# Tuning a helical minibinder against TusB

The target was TusB, a sulfurtransferase complex subunit from Gammaproteobacteria. The site combined a helical surface around a tyrosine and a phenylalanine with neighbouring strands and an acidic patch. Every structure and binding outcome here was computed, and none was measured experimentally.

Target sequence: MMILHLINQSPFQNDNLNTCLRFIESPDSLLLIENGVYGALQKNPCCDLLQSLSKTTQIYALQPDVLARGIHEKLLPYVKQISYTDFVALSVSHHAVQSWL

Starting binder, 78 residues: SDEAEEKFIKKTIKEMEEAAASLFEEFLESLSEDEREKFKEKFEKLEEEYEEIKAAGGDAYAAAFSFFLDVILLVANN

The two are predicted to dock like this:
Amino acid sequence: MMILHLINQSPFQNDNLNTCLRFIESPDSLLLIENGVYGALQKNPCCDLLQSLSKTTQIYALQPDVLARGIHEKLLPYVKQISYTDFVALSVSHHAVQSWL
Amino acid sequence: SDEAEEKFIKKTIKEMEEAAASLFEEFLESLSEDEREKFKEKFEKLEEEYEEIKAAGGDAYAAAFSFFLDVILLVANN
């Protein structure tokens, strides 16, 4: 089963991203939205887990949220920035969407 | 500038609304006739909630994103 995991809260604020990364499995994908895009920063609490997972898991950040926060040039190199249209395409290509509130 | 930021936010809201509408229309086409009315009703409720938040003067970007995400979850998990 292929799950798209959504993280909308910053790893600087709570453990939601860390918990997600411990349960996420290949071929799942991770999408960072809203304040969750801070999890894509080159320096963040989860960067070691993200680096390890990036070898087997696609990691995305919603570009409008990245741009709104002014961090688009400070992201981890393996995080792919995507549009709203790409978000839609990901949601329909996965079997389920799991929101981590 | 404040004017440039406001214009970007308005464009972004329009993009979310269009993406949500397009996603739902494609979803309806994938459904049997028996299921289409059920999901049209669910989508109309989401639109009503969105319009109510806008009418109340809340944060337009937050309302649009909440609507966009609700439509994604409606489609992706059904």

The binder's first and third helices faced the target's Tyr84, Phe87 and Val88, with the acidic Glu34 and Asp65 to one side and Val97 to the other. Each trial was compared with the template, meaning the best design up to that point.

## Around the target's Tyr84 and Phe87

Trial 1, E18G, left predicted binding essentially unchanged. Neither glutamate nor glycine at this first-helix position made lasting contact with TusB.

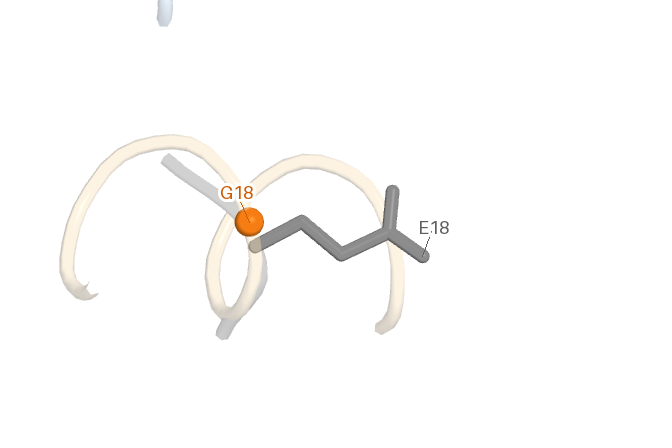
E18G, with no target residue close enough to draw; close-ups show old side chains in gray, new ones in orange and target residues in blue. Here and below, any dashes link polar atoms that lie close in one sampled model; some don't hold up in repeat predictions, and the text doesn't count them.

With I72N in trial 2, predicted affinity was far lower. Ile72, on the third helix, had rested against the target's Phe87, and the variant could not be placed reliably. A polar amide was probably a poor partner for that greasy ring.

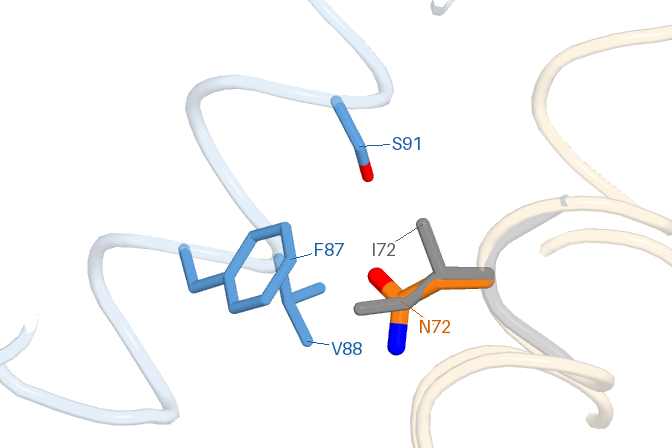
I72N overlaid on the earlier pose, with target Phe87, Val88 and Ser91.

In trial 3, E15F made the modelled interaction weaker. Glu15 had only grazed the target's Tyr84, whereas phenylalanine lay against Tyr84 and Thr85. However, the binder's Leu23 lost contact with target Val88, so the bulky ring may have displaced the first helix.

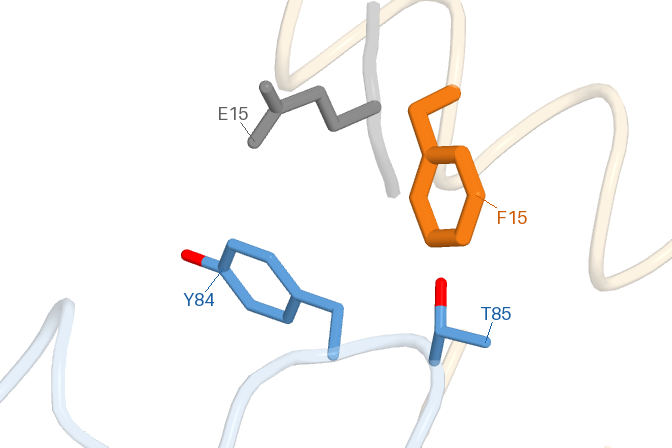
E15F beside target Tyr84 and Thr85.

## The third helix and its neighbours

F65R, in trial 4, was predicted to boost binding greatly. The binder's Phe65 had touched target Ile33, Glu34, Leu62 and Tyr84. Arginine formed salt bridges with Glu34 and Asp65 and a hydrogen bond to Tyr84, probably satisfying acidic groups that a plain ring could not. The binder's Phe8 also gained contact with target Pro64, although its Tyr61 lost a hydrogen bond to Tyr84. This became the template.

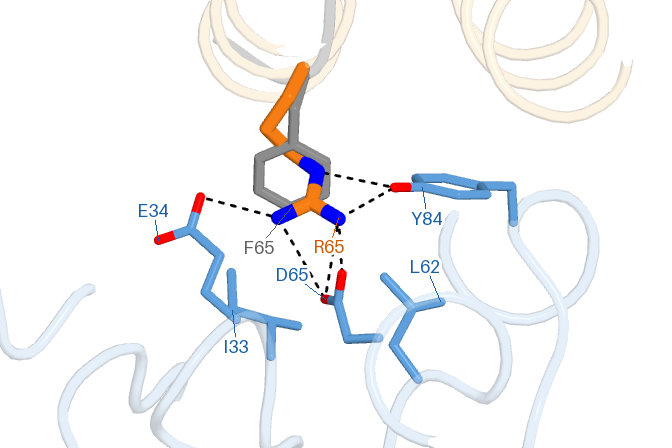
F65R among target Ile33, Glu34, Leu62, Asp65 and Tyr84.

Trial 5 introduced L69V, and predicted binding was sharply reduced. Leu69 had nestled against the target's Ile33 and Phe87, but the variant had no dependable bound arrangement. Valine is shorter and less suited to helices, so hydrophobicity alone was apparently insufficient.

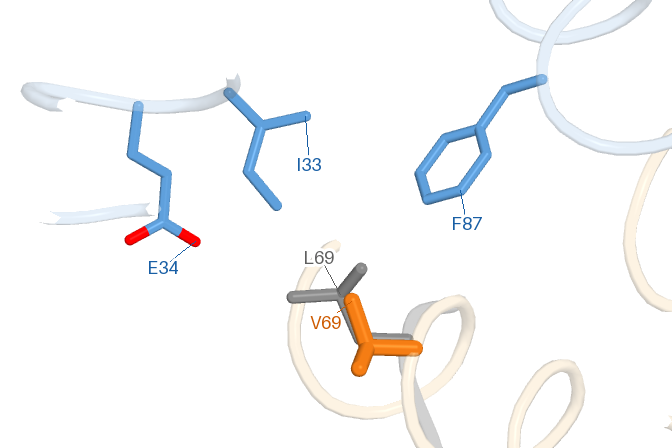
L69V near target Ile33, Glu34 and Phe87.

After L73K in trial 6, predicted affinity stayed about level. Leucine had leaned on the target's Val97, while lysine just brushed Ser99, suggesting that the original contact was dispensable.

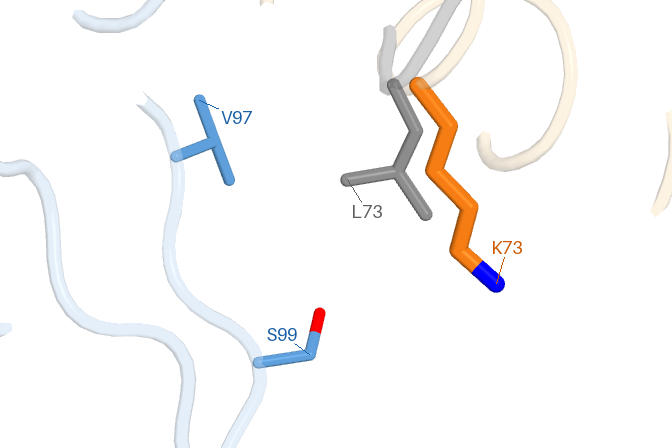
L73K with target Val97 and Ser99.

Trial 7 combined K7E, A62H and R65M, and the modelled interaction became much weaker. Binder position 7 stayed clear of TusB, and His62 only skimmed target Glu34. Met65 touched Glu34 and Tyr84 but gave up arginine's salt bridges and hydrogen bond. That loss was a plausible cause, even with the binder's Tyr61 gaining hydrogen bonds, but no replacement was tested alone.

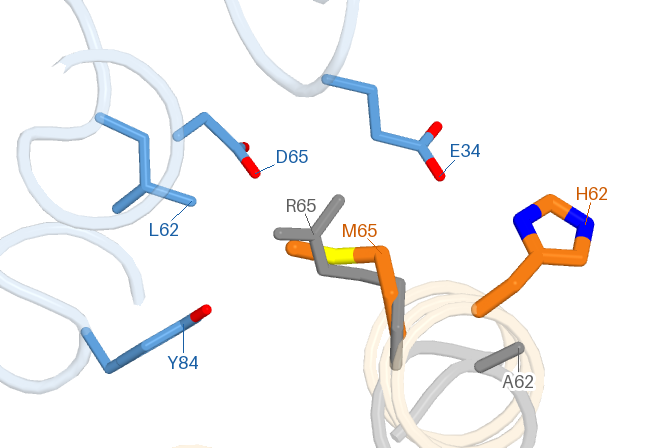
R65M and A62H with target Glu34, Leu62, Asp65 and Tyr84.

Together, E6A, A19L and A62H made little difference to predicted binding in trial 8. Binder positions 6 and 62 had no steady contacts. Leu19 settled against the target's Tyr84, Thr85 and Val88, where alanine had hardly reached, while the binder's Phe8 left target Pro64. His62 was tolerated here, making it a less likely culprit in the previous trial.

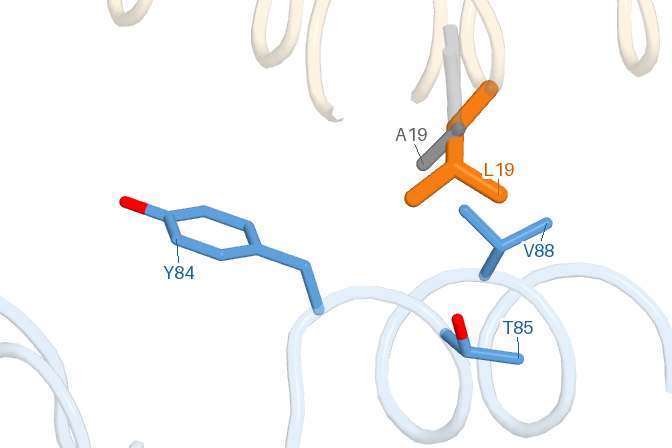
A19L facing target Tyr84, Thr85 and Val88.

## The first helix and the strand edge

I13A was predicted to diminish binding severely in trial 9. No trustworthy complex emerged, although Ile13 had made no steady contact with TusB. The contacts did not explain this; the isoleucine may have supported the binder's own fold.

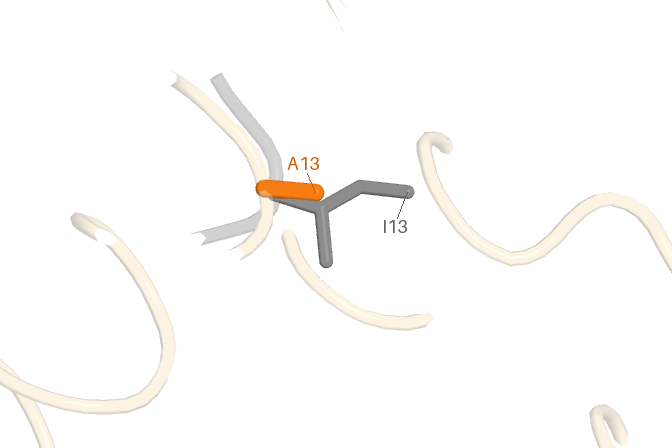
I13A, with no target residue near enough to be shown.

For T12S in trial 10, predicted affinity was about the same. Threonine had pressed against the target's Tyr84 and serine scarcely touched it, so the missing methyl group seemed to matter little.

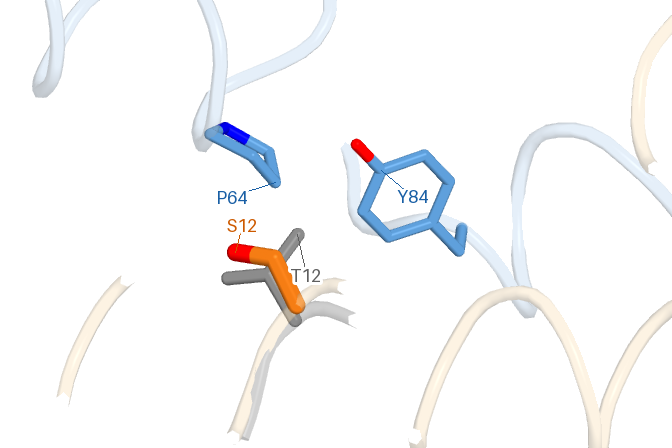
T12S near target Pro64 and Tyr84.

The modelled interaction got far weaker with L23K in trial 11. Leu23 had covered the target's Val88, and the variant's placement was uncertain. A charged side chain probably suited this nonpolar spot badly.

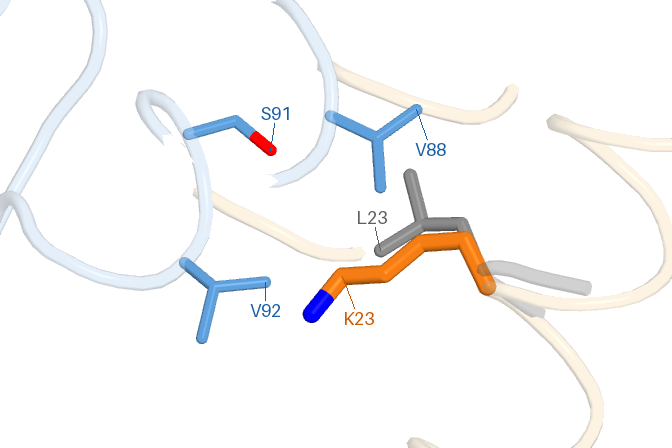
L23K with target Val88, Ser91 and Val92.

Trial 12 tried L73A, with no real change in predicted binding. Alanine lost leucine's contact with target Val97. The binder's Asn77 also lost its hydrogen bond to that residue's backbone, and Leu69 left target Ile33, while Thr12 gained target Pro64. Position 73 again looked permissive.

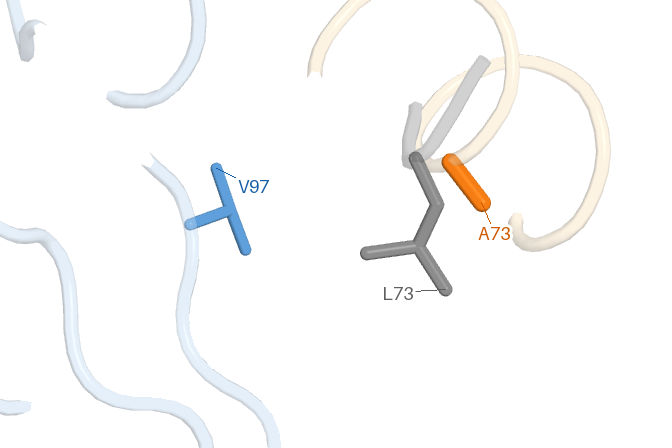
L73A beside target Val97.

When T12S, A19L and L73K were combined in trial 13, predicted binding improved. Ser12 only grazed the target's Tyr84, Leu19 filled space against Tyr84, Thr85 and Val88, and Lys73 hydrogen-bonded to Ser99. The binder's Glu15 and Tyr61 also engaged Tyr84. Each replacement had appeared in a neutral trial, so none could take sole credit, and small benefits may have added up. All three entered the template.

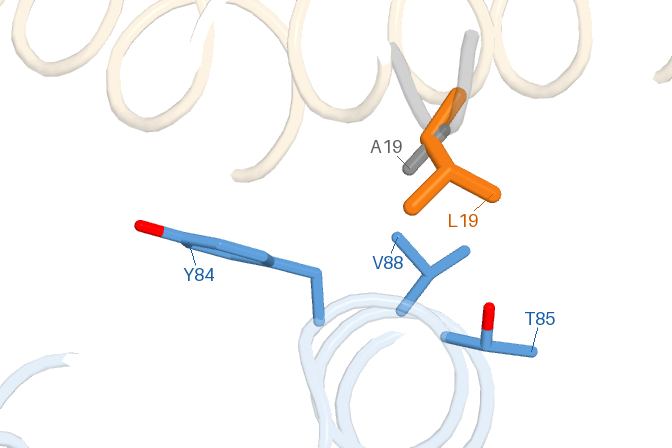
A19L with target Tyr84, Thr85 and Val88.

## Across both contact helices

Trial 14 brought together M16H, R65F and A76L, and predicted affinity was much lower. The template's Met16 had touched target Tyr84, Arg65 had paired with the acidic patch, and Ala76 had sat against Ser91 and Val97. The variant gave no credible docked structure. Undoing the favorable arginine probably contributed, but the effects could not be separated.

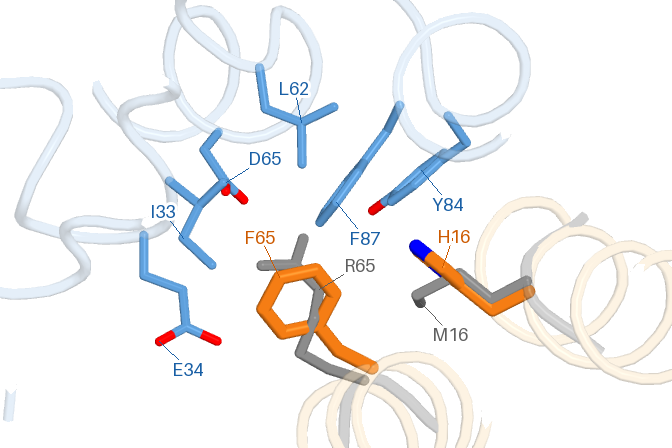
R65F and M16H overlaid on the earlier pose, with target Glu34, Asp65, Tyr84 and Phe87 among the residues drawn.

L23I, K73R and A76F, in trial 15, were predicted to diminish binding greatly. Ile23 still met the target's Val88, Arg73 kept the bond to Ser99, and Phe76 added Val92 to alanine's contacts. Yet the binder's Glu15 left target Tyr84, and Leu19 left Thr85. The large ring might have wedged the partners apart, though it was never tested alone.

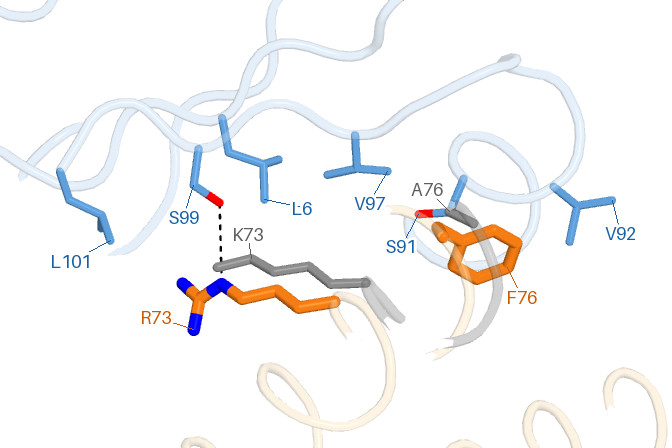
A76F and K73R near target Ser91, Val92, Val97 and Ser99.

Predicted binding was reduced by L23Y in trial 16. Tyrosine reached beyond the target's Val88 to Ser91 and Val92, but the binder's Ile72 shifted off Phe87 toward Val88 and Ser91. The extra bulk seemed to disturb the neighbouring fit.

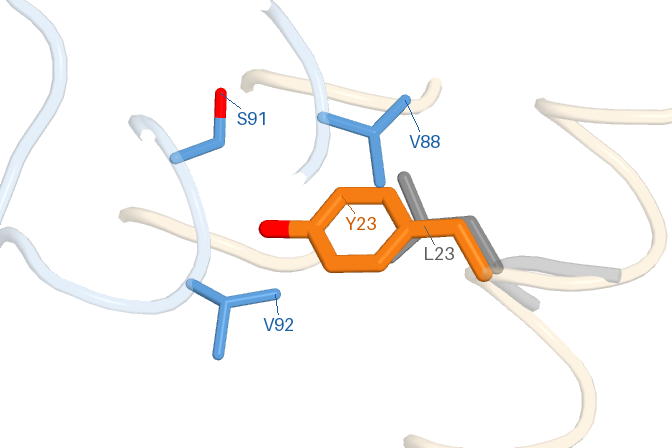
L23Y against target Val88, Ser91 and Val92.

With R65Y in trial 17, the modelled interaction got stronger. Arginine's salt bridges disappeared, but tyrosine lay against the target's Glu34 and Asp65 and hydrogen-bonded to Asp65. The binder's Ser12 gained a hydrogen bond to target Tyr84 as Tyr61 lost one. Since phenylalanine had fared poorly here, the likely requirement was a polar tip, with positive charge optional. Tyr65 was carried forward.

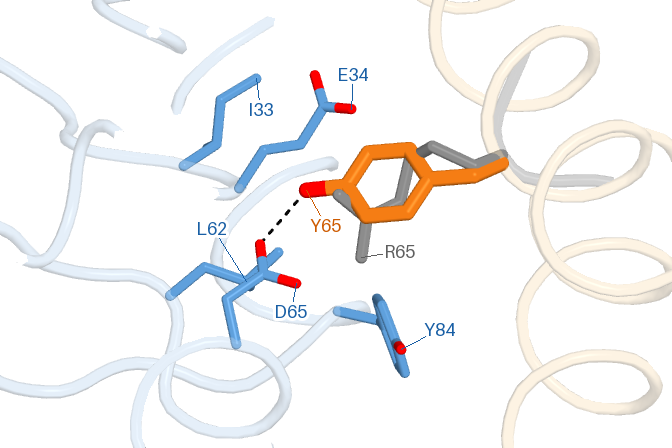
R65Y among target Ile33, Glu34, Leu62, Asp65 and Tyr84.

In trial 18, N77F left predicted affinity far lower. Asparagine had hydrogen-bonded to the backbone of target Val97, whereas phenylalanine could only rest against that residue. The binder's Ser12 and Lys73 also lost their hydrogen bonds. Because the Asn77 bond had vanished harmlessly in trial 12, crowding by the ring probably mattered too.

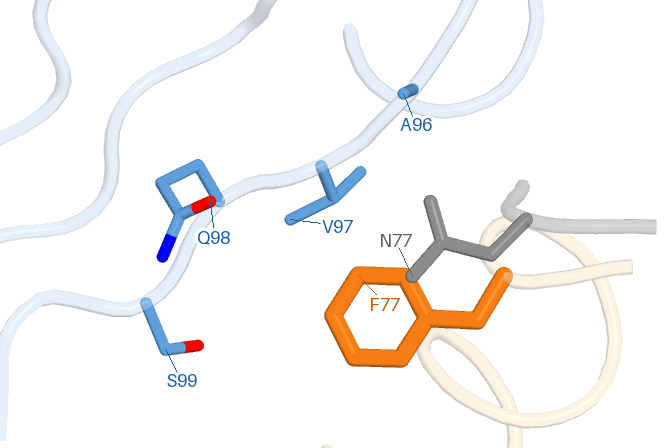
N77F beside target Ala96, Val97, Gln98 and Ser99.

Trial 19 joined L19M, L23S and F68Y, and predicted binding fell steeply. Met19 kept the target's Thr85 but lost Tyr84, and Ser23 still touched Val88 with a smaller, polar side chain. Tyr68 retained phenylalanine's contacts with Tyr84, Phe87 and Val88 and added a hydrogen bond to the Tyr84 backbone. Poorer nonpolar packing may have outweighed that bond, but no single replacement could be blamed.

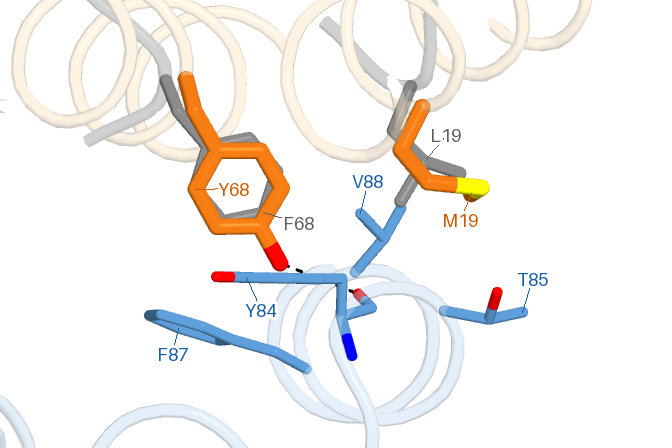
F68Y and L19M with target Tyr84, Thr85, Phe87 and Val88.

## The whole interface

The best design came from trial 17 and carried T12S, A19L, F65Y and L73K relative to the start. Its predicted binding was greatly improved, and its interface was modelled with confidence.

Final sequence: SDEAEEKFIKKSIKEMEELAASLFEEFLESLSEDEREKFKEKFEKLEEEYEEIKAAGGDAYAAAYSFFLDVIKLVANN

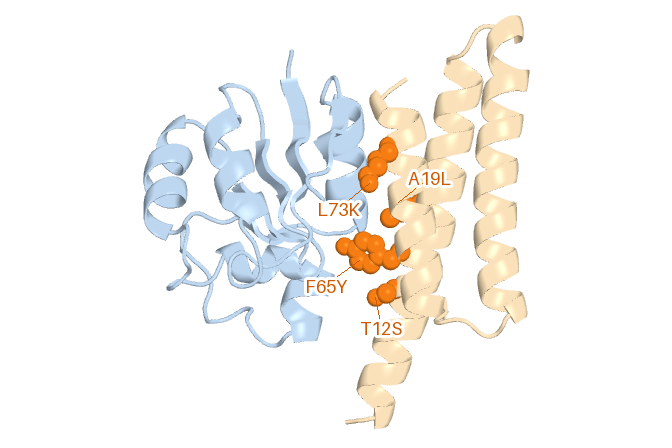
The final complex, with the target pale blue, the binder pale orange and side chains differing from the start as orange spheres.

The predictions favored a snug nonpolar centre: binder Met16, Leu19, Leu23, Phe68, Leu69 and Ile72 covering the target's Tyr84, Phe87, Val88 and their neighbours. Positions 23, 69 and 72 did best with their original aliphatic side chains, and Ile13 was worth keeping despite lying outside the interface.

Facing the target's Glu34 and Asp65, binder position 65 favored a large hydrogen-bond donor, with tyrosine ahead of arginine. Near the target's Val97 and Ser99, the models favored Asn77 and, less certainly, a small Ala76. Position 73 was forgiving, and lysine there helped only in combination with Ser12 and Leu19.

The replacements to avoid, by these predictions, were polar or shortened side chains in the nonpolar centre and aromatic rings at binder positions 15, 23, 77 and possibly 76, where added bulk came with lost contacts elsewhere.